Side-chain substitutions in a nanobody against a Cryobacterium peptidyl-prolyl cis-trans isomerase

The target isomerase: MTDLNSKPEIDFPEGAAPEQLEITDVVVGDGAEATAGATVDVHYLGVEFASGDEFDSSWNRGQSINFPLRSLIAGWQEGIPGMKVGGRRKLVVPPHLAYGPAGSGHRLSGQTLIFVIDLLGVS

The starting nanobody (VHH): EVQLVESGGGLVQPGGSLRLSCTTSTSLLLLLFVGWYRQAPGKQRELVASINSLGKTDYADSMKGRFTISRDNARNTVFLEMNNLTTEDTAVYYCNANLLLRAPKESNYWGQGTQVTVSS

In silico complex, binder last:
């Protein structure tokens, strides 16, 4: 059982980056289910697939985030629905579902990103 | 809508120093990257320095050792300290911010720019 009160650890990925969104439930929650139109309250950790470098973490800031799914990157919009509060889900998000192909002007464009997301609430 | 307001530009002699500020209308904790770009006349806009939400910095090679980016989360402000300025540093300096996790079309914001002129 993974400790849900602390920042997850992400092993360095092996092999080629996937072409499609990968979704893995680390912990299946037993609370309210996030739907496609939900606003979600989450903790998360993000690392670059190729380097393993952490680019963002709500844990390091000590504050969860609260956003409508519709305003977030496509990989989160596809990957979070079906999560239940109390769950932890790993997403491996190819660039077309994140910040686009290389040269798109975003600092993370062209990158496959790994997120581990803890769902703390839905509304 | 994120608004970015630059300040601190101006005229300075070669060898001098300036400190640019970029104040954001939202918490810096909601910004994945905040950075400074510059554009000299007839040149393409180029990265000067950036700082991510974790405090990790990135500098263009030509700015290493002379420029320092830092952030003050309490004041929603990112600073660029520029030292040992030369005429080659004359440009408009722009603040740029990338919102945390937002869809690409609503994740990238630019300030209006502040002029830095290095002249003897």
């Amino acid at each position: 059982m993974t400790d849900l009160n602390s920042k997850p650890e992400i092993d360095f990925p092996e092999g080629a980056a996937p072409e499609q969104l990968e979704i893995t439930d680390v912990v299946v929650g037993d609370g309210a289910e996030a739907t496609a139109g939900a606003t979600v309250d989450v903790h998360y950790l993000g690392v670059e697939f190729a380097s393993g470098d952490e680019f963002d973490s709500s844990w390091n800031r000590g504050q969860s985030i609260n956003f409508p799914l519709r305003s977030l990157i496509a990989g989160w919009q596809e990957g979070i629905p079906g999560m239940k509060v109390g769950g932890r889900r790993k997403l491996v998000v190819p660039p077309h579902l994140a910040y686009g192909p290389a040269g798109s002007g975003h600092r993370l464009s062209g990158q496959t990103l790994i997120f581990v997301i803890d769902l703390l609430g839905v509304s | 809508e994120v608004q970015l307001v630059e300040s601190g530009g101006g005229l300075v002699q070669p060898g001098g120093s300036l400190r640019l500020s970029c104040t954001t209308s939202t918490s810096l904790l909601l910004l994945l990257f905040v950075g400074w770009y510059r554009q000299a006349p007839g040149k393409q806009r180029e990265l000067v320095a950036s700082i991510n939400s974790l405090g990790k910095t990135d500098y263009a090679d030509s700015m290493k050792g002379r420029f320092t980016i830092s952030r003050d989360n309490a004041r929603n402000t990112v600073f660029l300290e520029m030292n040992n300025l030369t005429t080659e540093d004359t440009a408009v300096y722009y603040c740029n911010a990338n919102l945390l996790l937002r869809a690409p079309k609503e994740s990238n914001y630019w300030g209006q720019g502040t002029q830095v002129t290095v002249s003897s």

The site combines a hydrophobic patch (target Y44, W76 and F115), a strand carrying F55 and D56, and a loop bearing H106, R107 and L108. At the start, binder L101 in CDR3 rests on the patch, CDR2 lies along the strand, and L32 and F33 in CDR1 reach the loop. Numbering is sequential along each chain and follows no antibody scheme.

All structures and effects on binding here are computational predictions, with nothing measured. Each round is compared with the baseline, meaning the best design so far.

1. L100I outperforms the starting design in silico and is kept. This CDR3 side chain trades target Y44 for F67. Binder L32 shifts from target L108 to Y99, while binder F33 and L101 pick up target H106 and I65, respectively. Isoleucine branches closer to the backbone, which may settle the loop differently while keeping it hydrophobic.

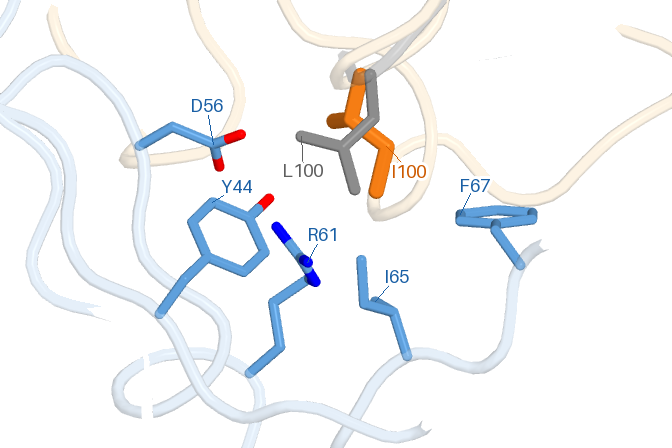
L100I, with the old side chain in gray, the new one in orange, and target Y44, D56, R61, I65 and F67 in blue. Dashes in these pictures mark polar contacts in a single prediction; a bond that most other predictions lack is treated as absent in the text.

2. L32N with F33W ranks far lower, so the baseline stands. Leucine lies against target F55, D56 and Y99, whereas asparagine only grazes D56. Tryptophan keeps target R107 but gives up H106 and L108. Lost nonpolar contact in CDR1 is a likely cause, though either substitution could be responsible.

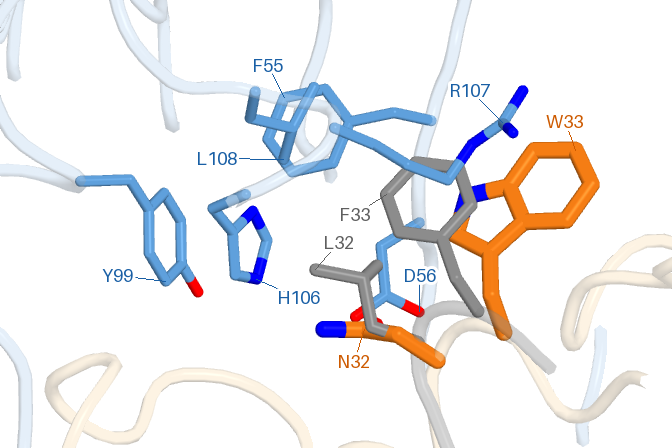
L32N and F33W beside target F55, D56, Y99, H106, R107 and L108.

3. L29Q plus F33Q is expected to hurt badly and is dropped. Binder Q29 stays against target R61 but loses the backbone hydrogen bond to it. Binder Q33 gains a hydrogen bond to target R107 while letting go of H106 and L108. That new bond apparently cannot make up for turning both CDR1 side chains polar.

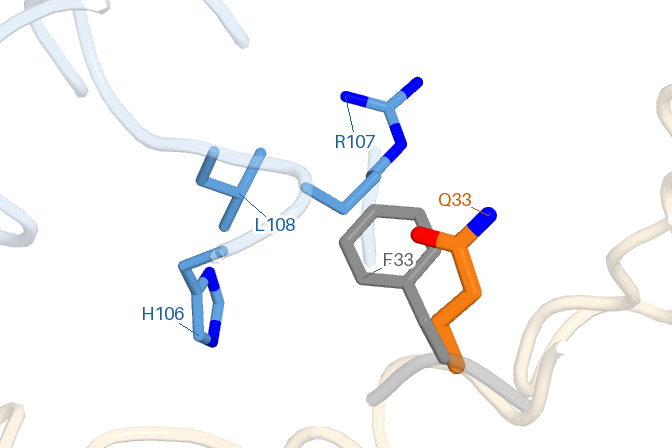
F33Q with target H106, R107 and L108.

4. A103W underperforms in silico and is not kept. The CDR3 alanine makes a backbone-to-backbone hydrogen bond with target S71. Tryptophan loses it and merely brushes target S71, I73 and A74. The large ring probably pushes the backbones apart, outweighing contacts gained elsewhere.

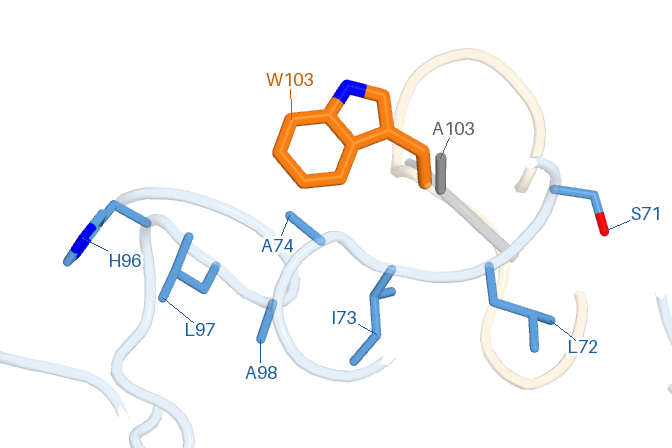
A103W near target S71, L72, I73 and A74.

5. L32Y ranks lower, and leucine stays. Tyrosine retains target F55 and D56 but exchanges Y99 for H106 and L108. Meanwhile, binder F33 loses target H106 and binder L54 loses target F55, suggesting that the bigger side chain crowds its neighbors.

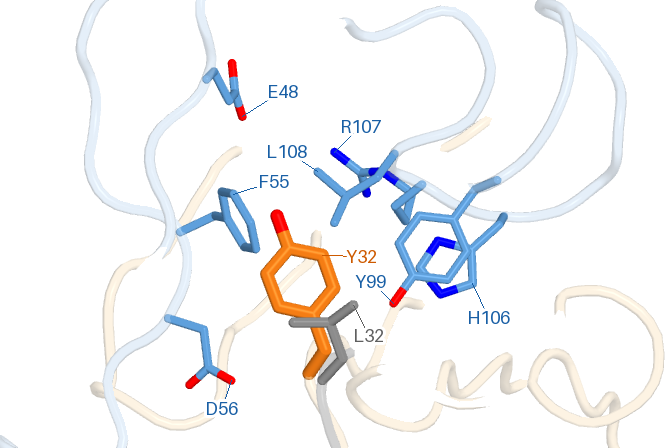
L32Y among target F55, D56, Y99, H106 and L108.

6. L29F together with S107N is expected to help, and both join the baseline. In CDR3, asparagine rests against target H106, which serine hardly reaches. Binder position 29 gives up target R61 and has no stable partner, but CDR1 rearranges: L30 takes over target R61, L28 and L31 meet target F67, and L32 leaves target D56 and Y99. The gain could come from either loop or both.

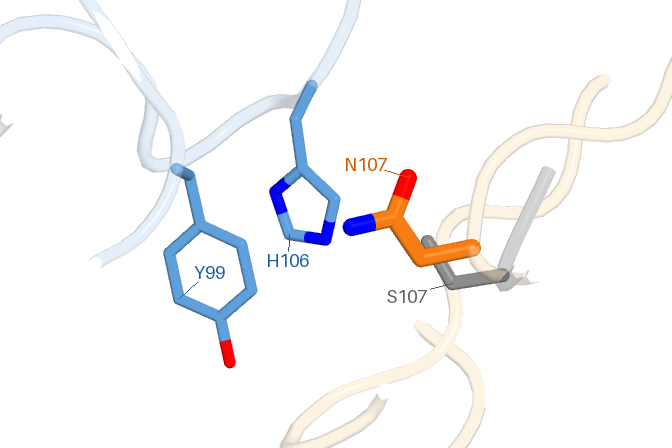
S107N with target Y99 and H106.

7. L31Y with I100M underperforms in silico, so neither is kept. Binder position 31 moves from target F67 to R61 and I65. Binder I100 touches target D56 in this baseline, and methionine extends that reach to H106 and L108. Binder R102, however, loses its hydrogen bond to the target S71 backbone. The wider reach may not repay the losses at target F67 and S71.

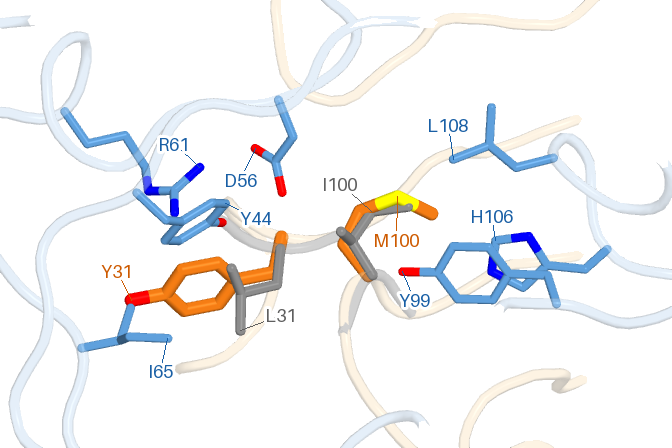
L31Y and I100M with target D56, R61, I65, H106 and L108.

8. L101N ranks far below the baseline and is discarded. Leucine nestles against target Y44, W76 and F115, and of these asparagine keeps only W76. The backbone hydrogen bonds to target I73 and Y99 survive, so the likely problem is a polar amide in an aromatic pocket. CDR1 also loses its hold on target F67 and R61.

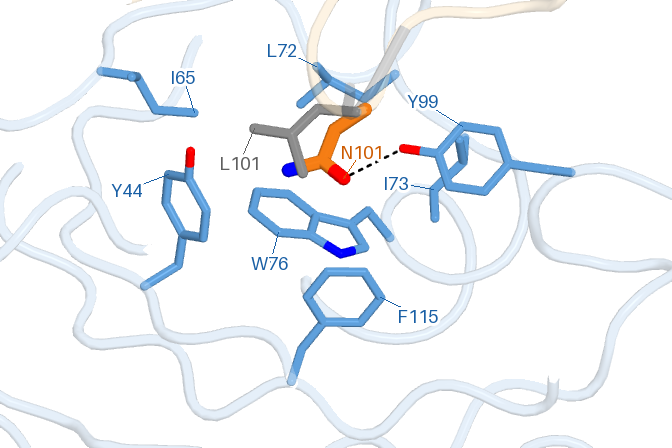
L101N among target Y44, I73, W76, Y99 and F115.

9. D58E leaves the ranking about level and is not adopted. This CDR2 aspartate forms a salt bridge with target R107 in the starting design, but by now neither it nor glutamate has a lasting target contact. That may be why the extra length matters little.

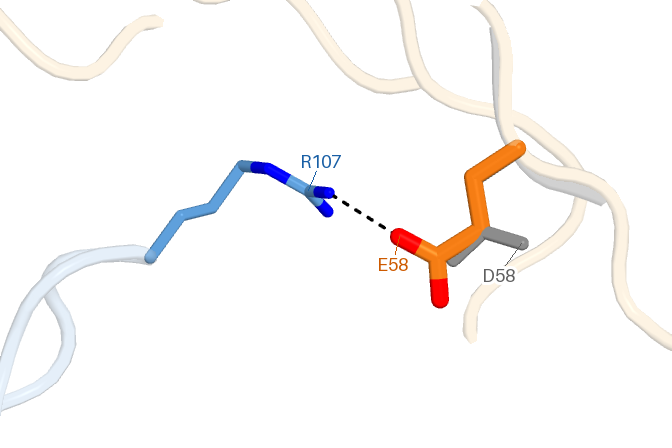
D58E with target R107.

10. S53M combined with L101V underperforms severely in silico and is set aside. In the baseline, binder S53 hydrogen-bonds to target D56 and the F55 backbone, while binder L101 fills the aromatic pocket. Methionine has no hydroxyl and valine has less reach, so both are plausible culprits. The variant cannot be placed reliably on the target, leaving its contacts unknown.

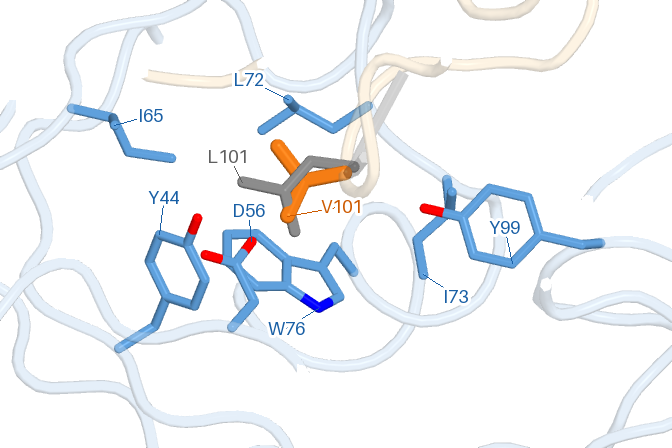
L101V with target Y44, I73, W76 and Y99.

11. With L28R, the design ranks far lower, and the baseline holds. Both side chains touch target F67, but arginine brings a charge to that nonpolar ring, which may be costly. Contacts shift farther away too: binder L30 leaves target R61, and binder S53 and N98 lose hydrogen bonds to the target backbone.

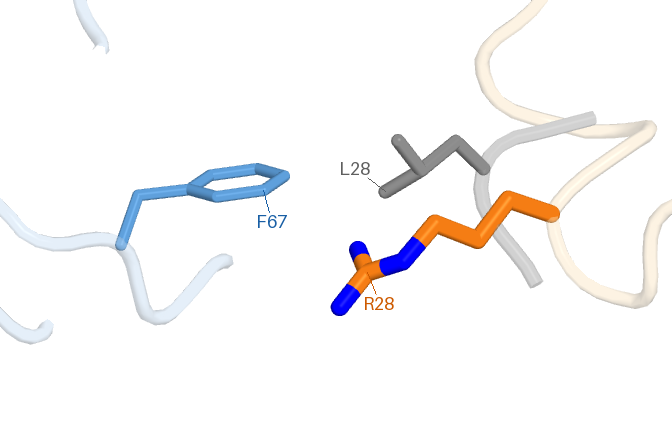
L28R beside target F67.

12. L30Y ranks higher and becomes part of the baseline. Like leucine, this CDR1 tyrosine lies against target R61. An aromatic ring can pair favorably with arginine's flat, charged end, but the contacts alone do not explain the gain. The only other change is that binder L101 loses target F115.

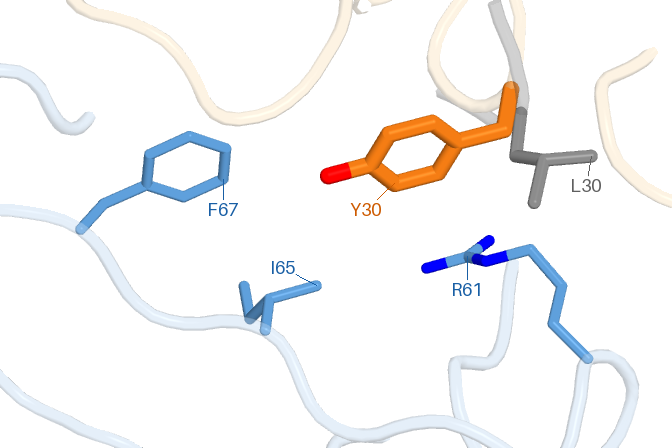
L30Y with target R61, I65 and F67.

13. A103T plus N108K is expected to hurt substantially, and neither CDR3 substitution is retained. Threonine preserves the backbone bond to target S71 and the contact with L72. Lysine replaces asparagine's hydrogen bond to the target G105 backbone with one to S104, and leans on G105 and H106. Binder F33 loses target L108 and binder I100 loses target Y99. Added bulk, or positive charge near target R107, could be at fault.

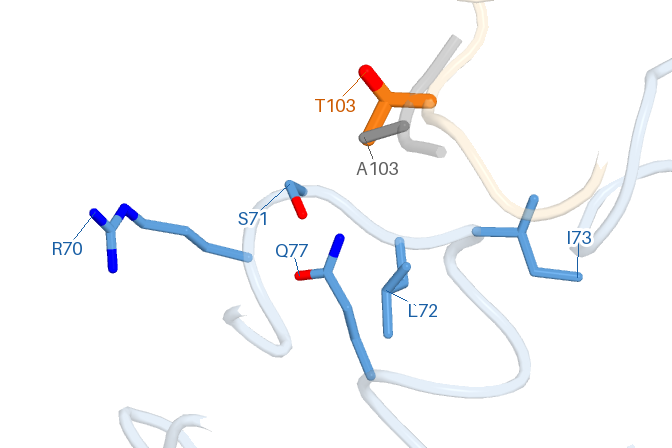
A103T near target R70, S71, L72 and I73.

14. L54M with N96V falls far down the ranking and is dropped. In the baseline, binder L54 in CDR2 spans target E54 through S57 and N60, and binder N96 in CDR3 hydrogen-bonds to target R107. Valine's side chain cannot make that bond, and methionine may fit the strand less well. No dependable model of the complex emerges to check either idea.

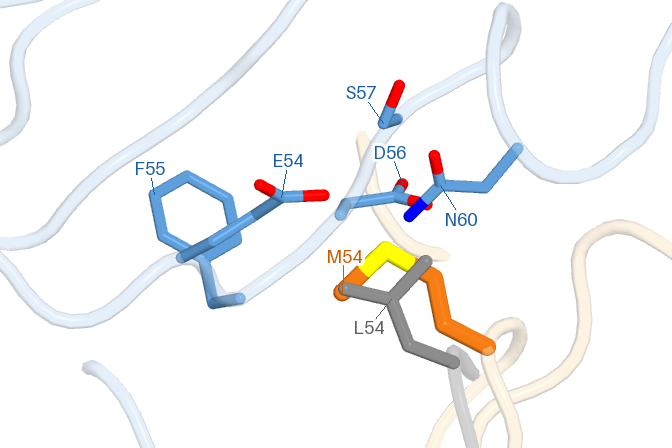
L54M alongside target E54, F55, D56, S57 and N60.

15. A97W underperforms by a wide margin in silico, so alanine remains. This CDR3 alanine only skims target R107, and tryptophan finds no consistent partner. Binder F33 and I100 lose target L108 and Y99, respectively, although binder L101 regains target F115. The bulk probably distorts the binder's own loops.

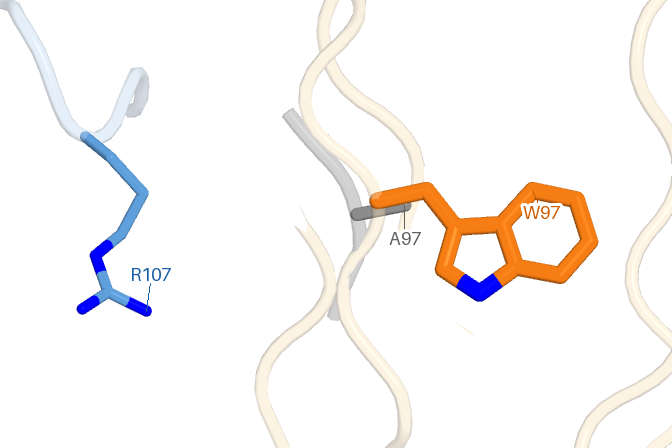
A97W with target R107.

16. T57I is expected to be roughly neutral, and the baseline is unchanged. Neither side chain at this CDR2 position engages the target steadily, which fits the outcome despite a few contact shifts elsewhere.

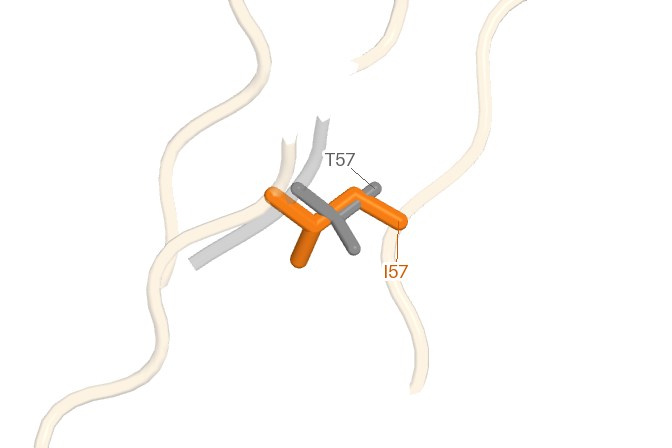
T57I, with no target residue close enough to be drawn.

The best design overall comes from round 12 and carries L29F, L30Y, L100I and S107N. It ranks far above the start, and its interface is predicted with moderate confidence.

Its sequence: EVQLVESGGGLVQPGGSLRLSCTTSTSLFYLLFVGWYRQAPGKQRELVASINSLGKTDYADSMKGRFTISRDNARNTVFLEMNNLTTEDTAVYYCNANLILRAPKENNYWGQGTQVTVSS

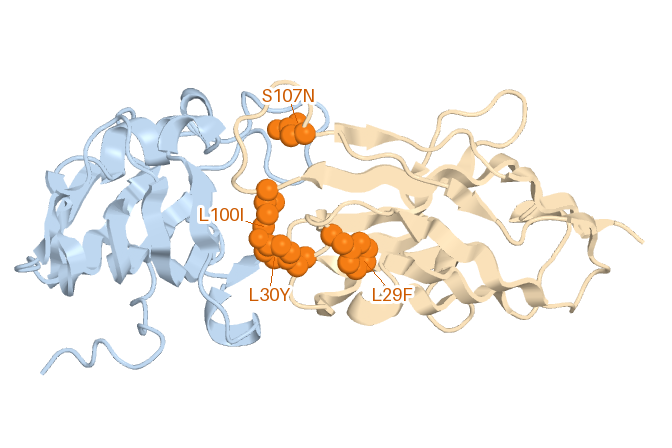
The whole final complex, with the target in pale blue, the binder in pale orange, and side chains that differ from the start as orange spheres.

Against this target, the predictions favor a hydrophobic CDR3 tip held by backbone hydrogen bonds. That means leucine at binder 101 against target Y44 and W76, isoleucine at 100, and a small residue at 103 beside target S71. In CDR1, they favor leucines at 28 and 31 on target F67, tyrosine at 30 on target R61, leucine at 32, and phenylalanine at 33 against target F55, R107 and L108.

Around that core, the favored design sets binder S53 and L54 along the target F55–D56 strand and pairs binder K56 with target D53. Binder asparagines 96, 98, 107 and 108 line the target G105–R107 loop. Support for these individual choices, and for binder 31 and 33, is weaker because none is varied alone.

The predictions argue against polar or charged replacements at binder 28 and 101, and against large aromatics at 32, 97 and 103. Little direct contact does not make a position free to change: binder 57 and 58 tolerate modest substitutions, but tryptophan at 97 is expected to hurt badly.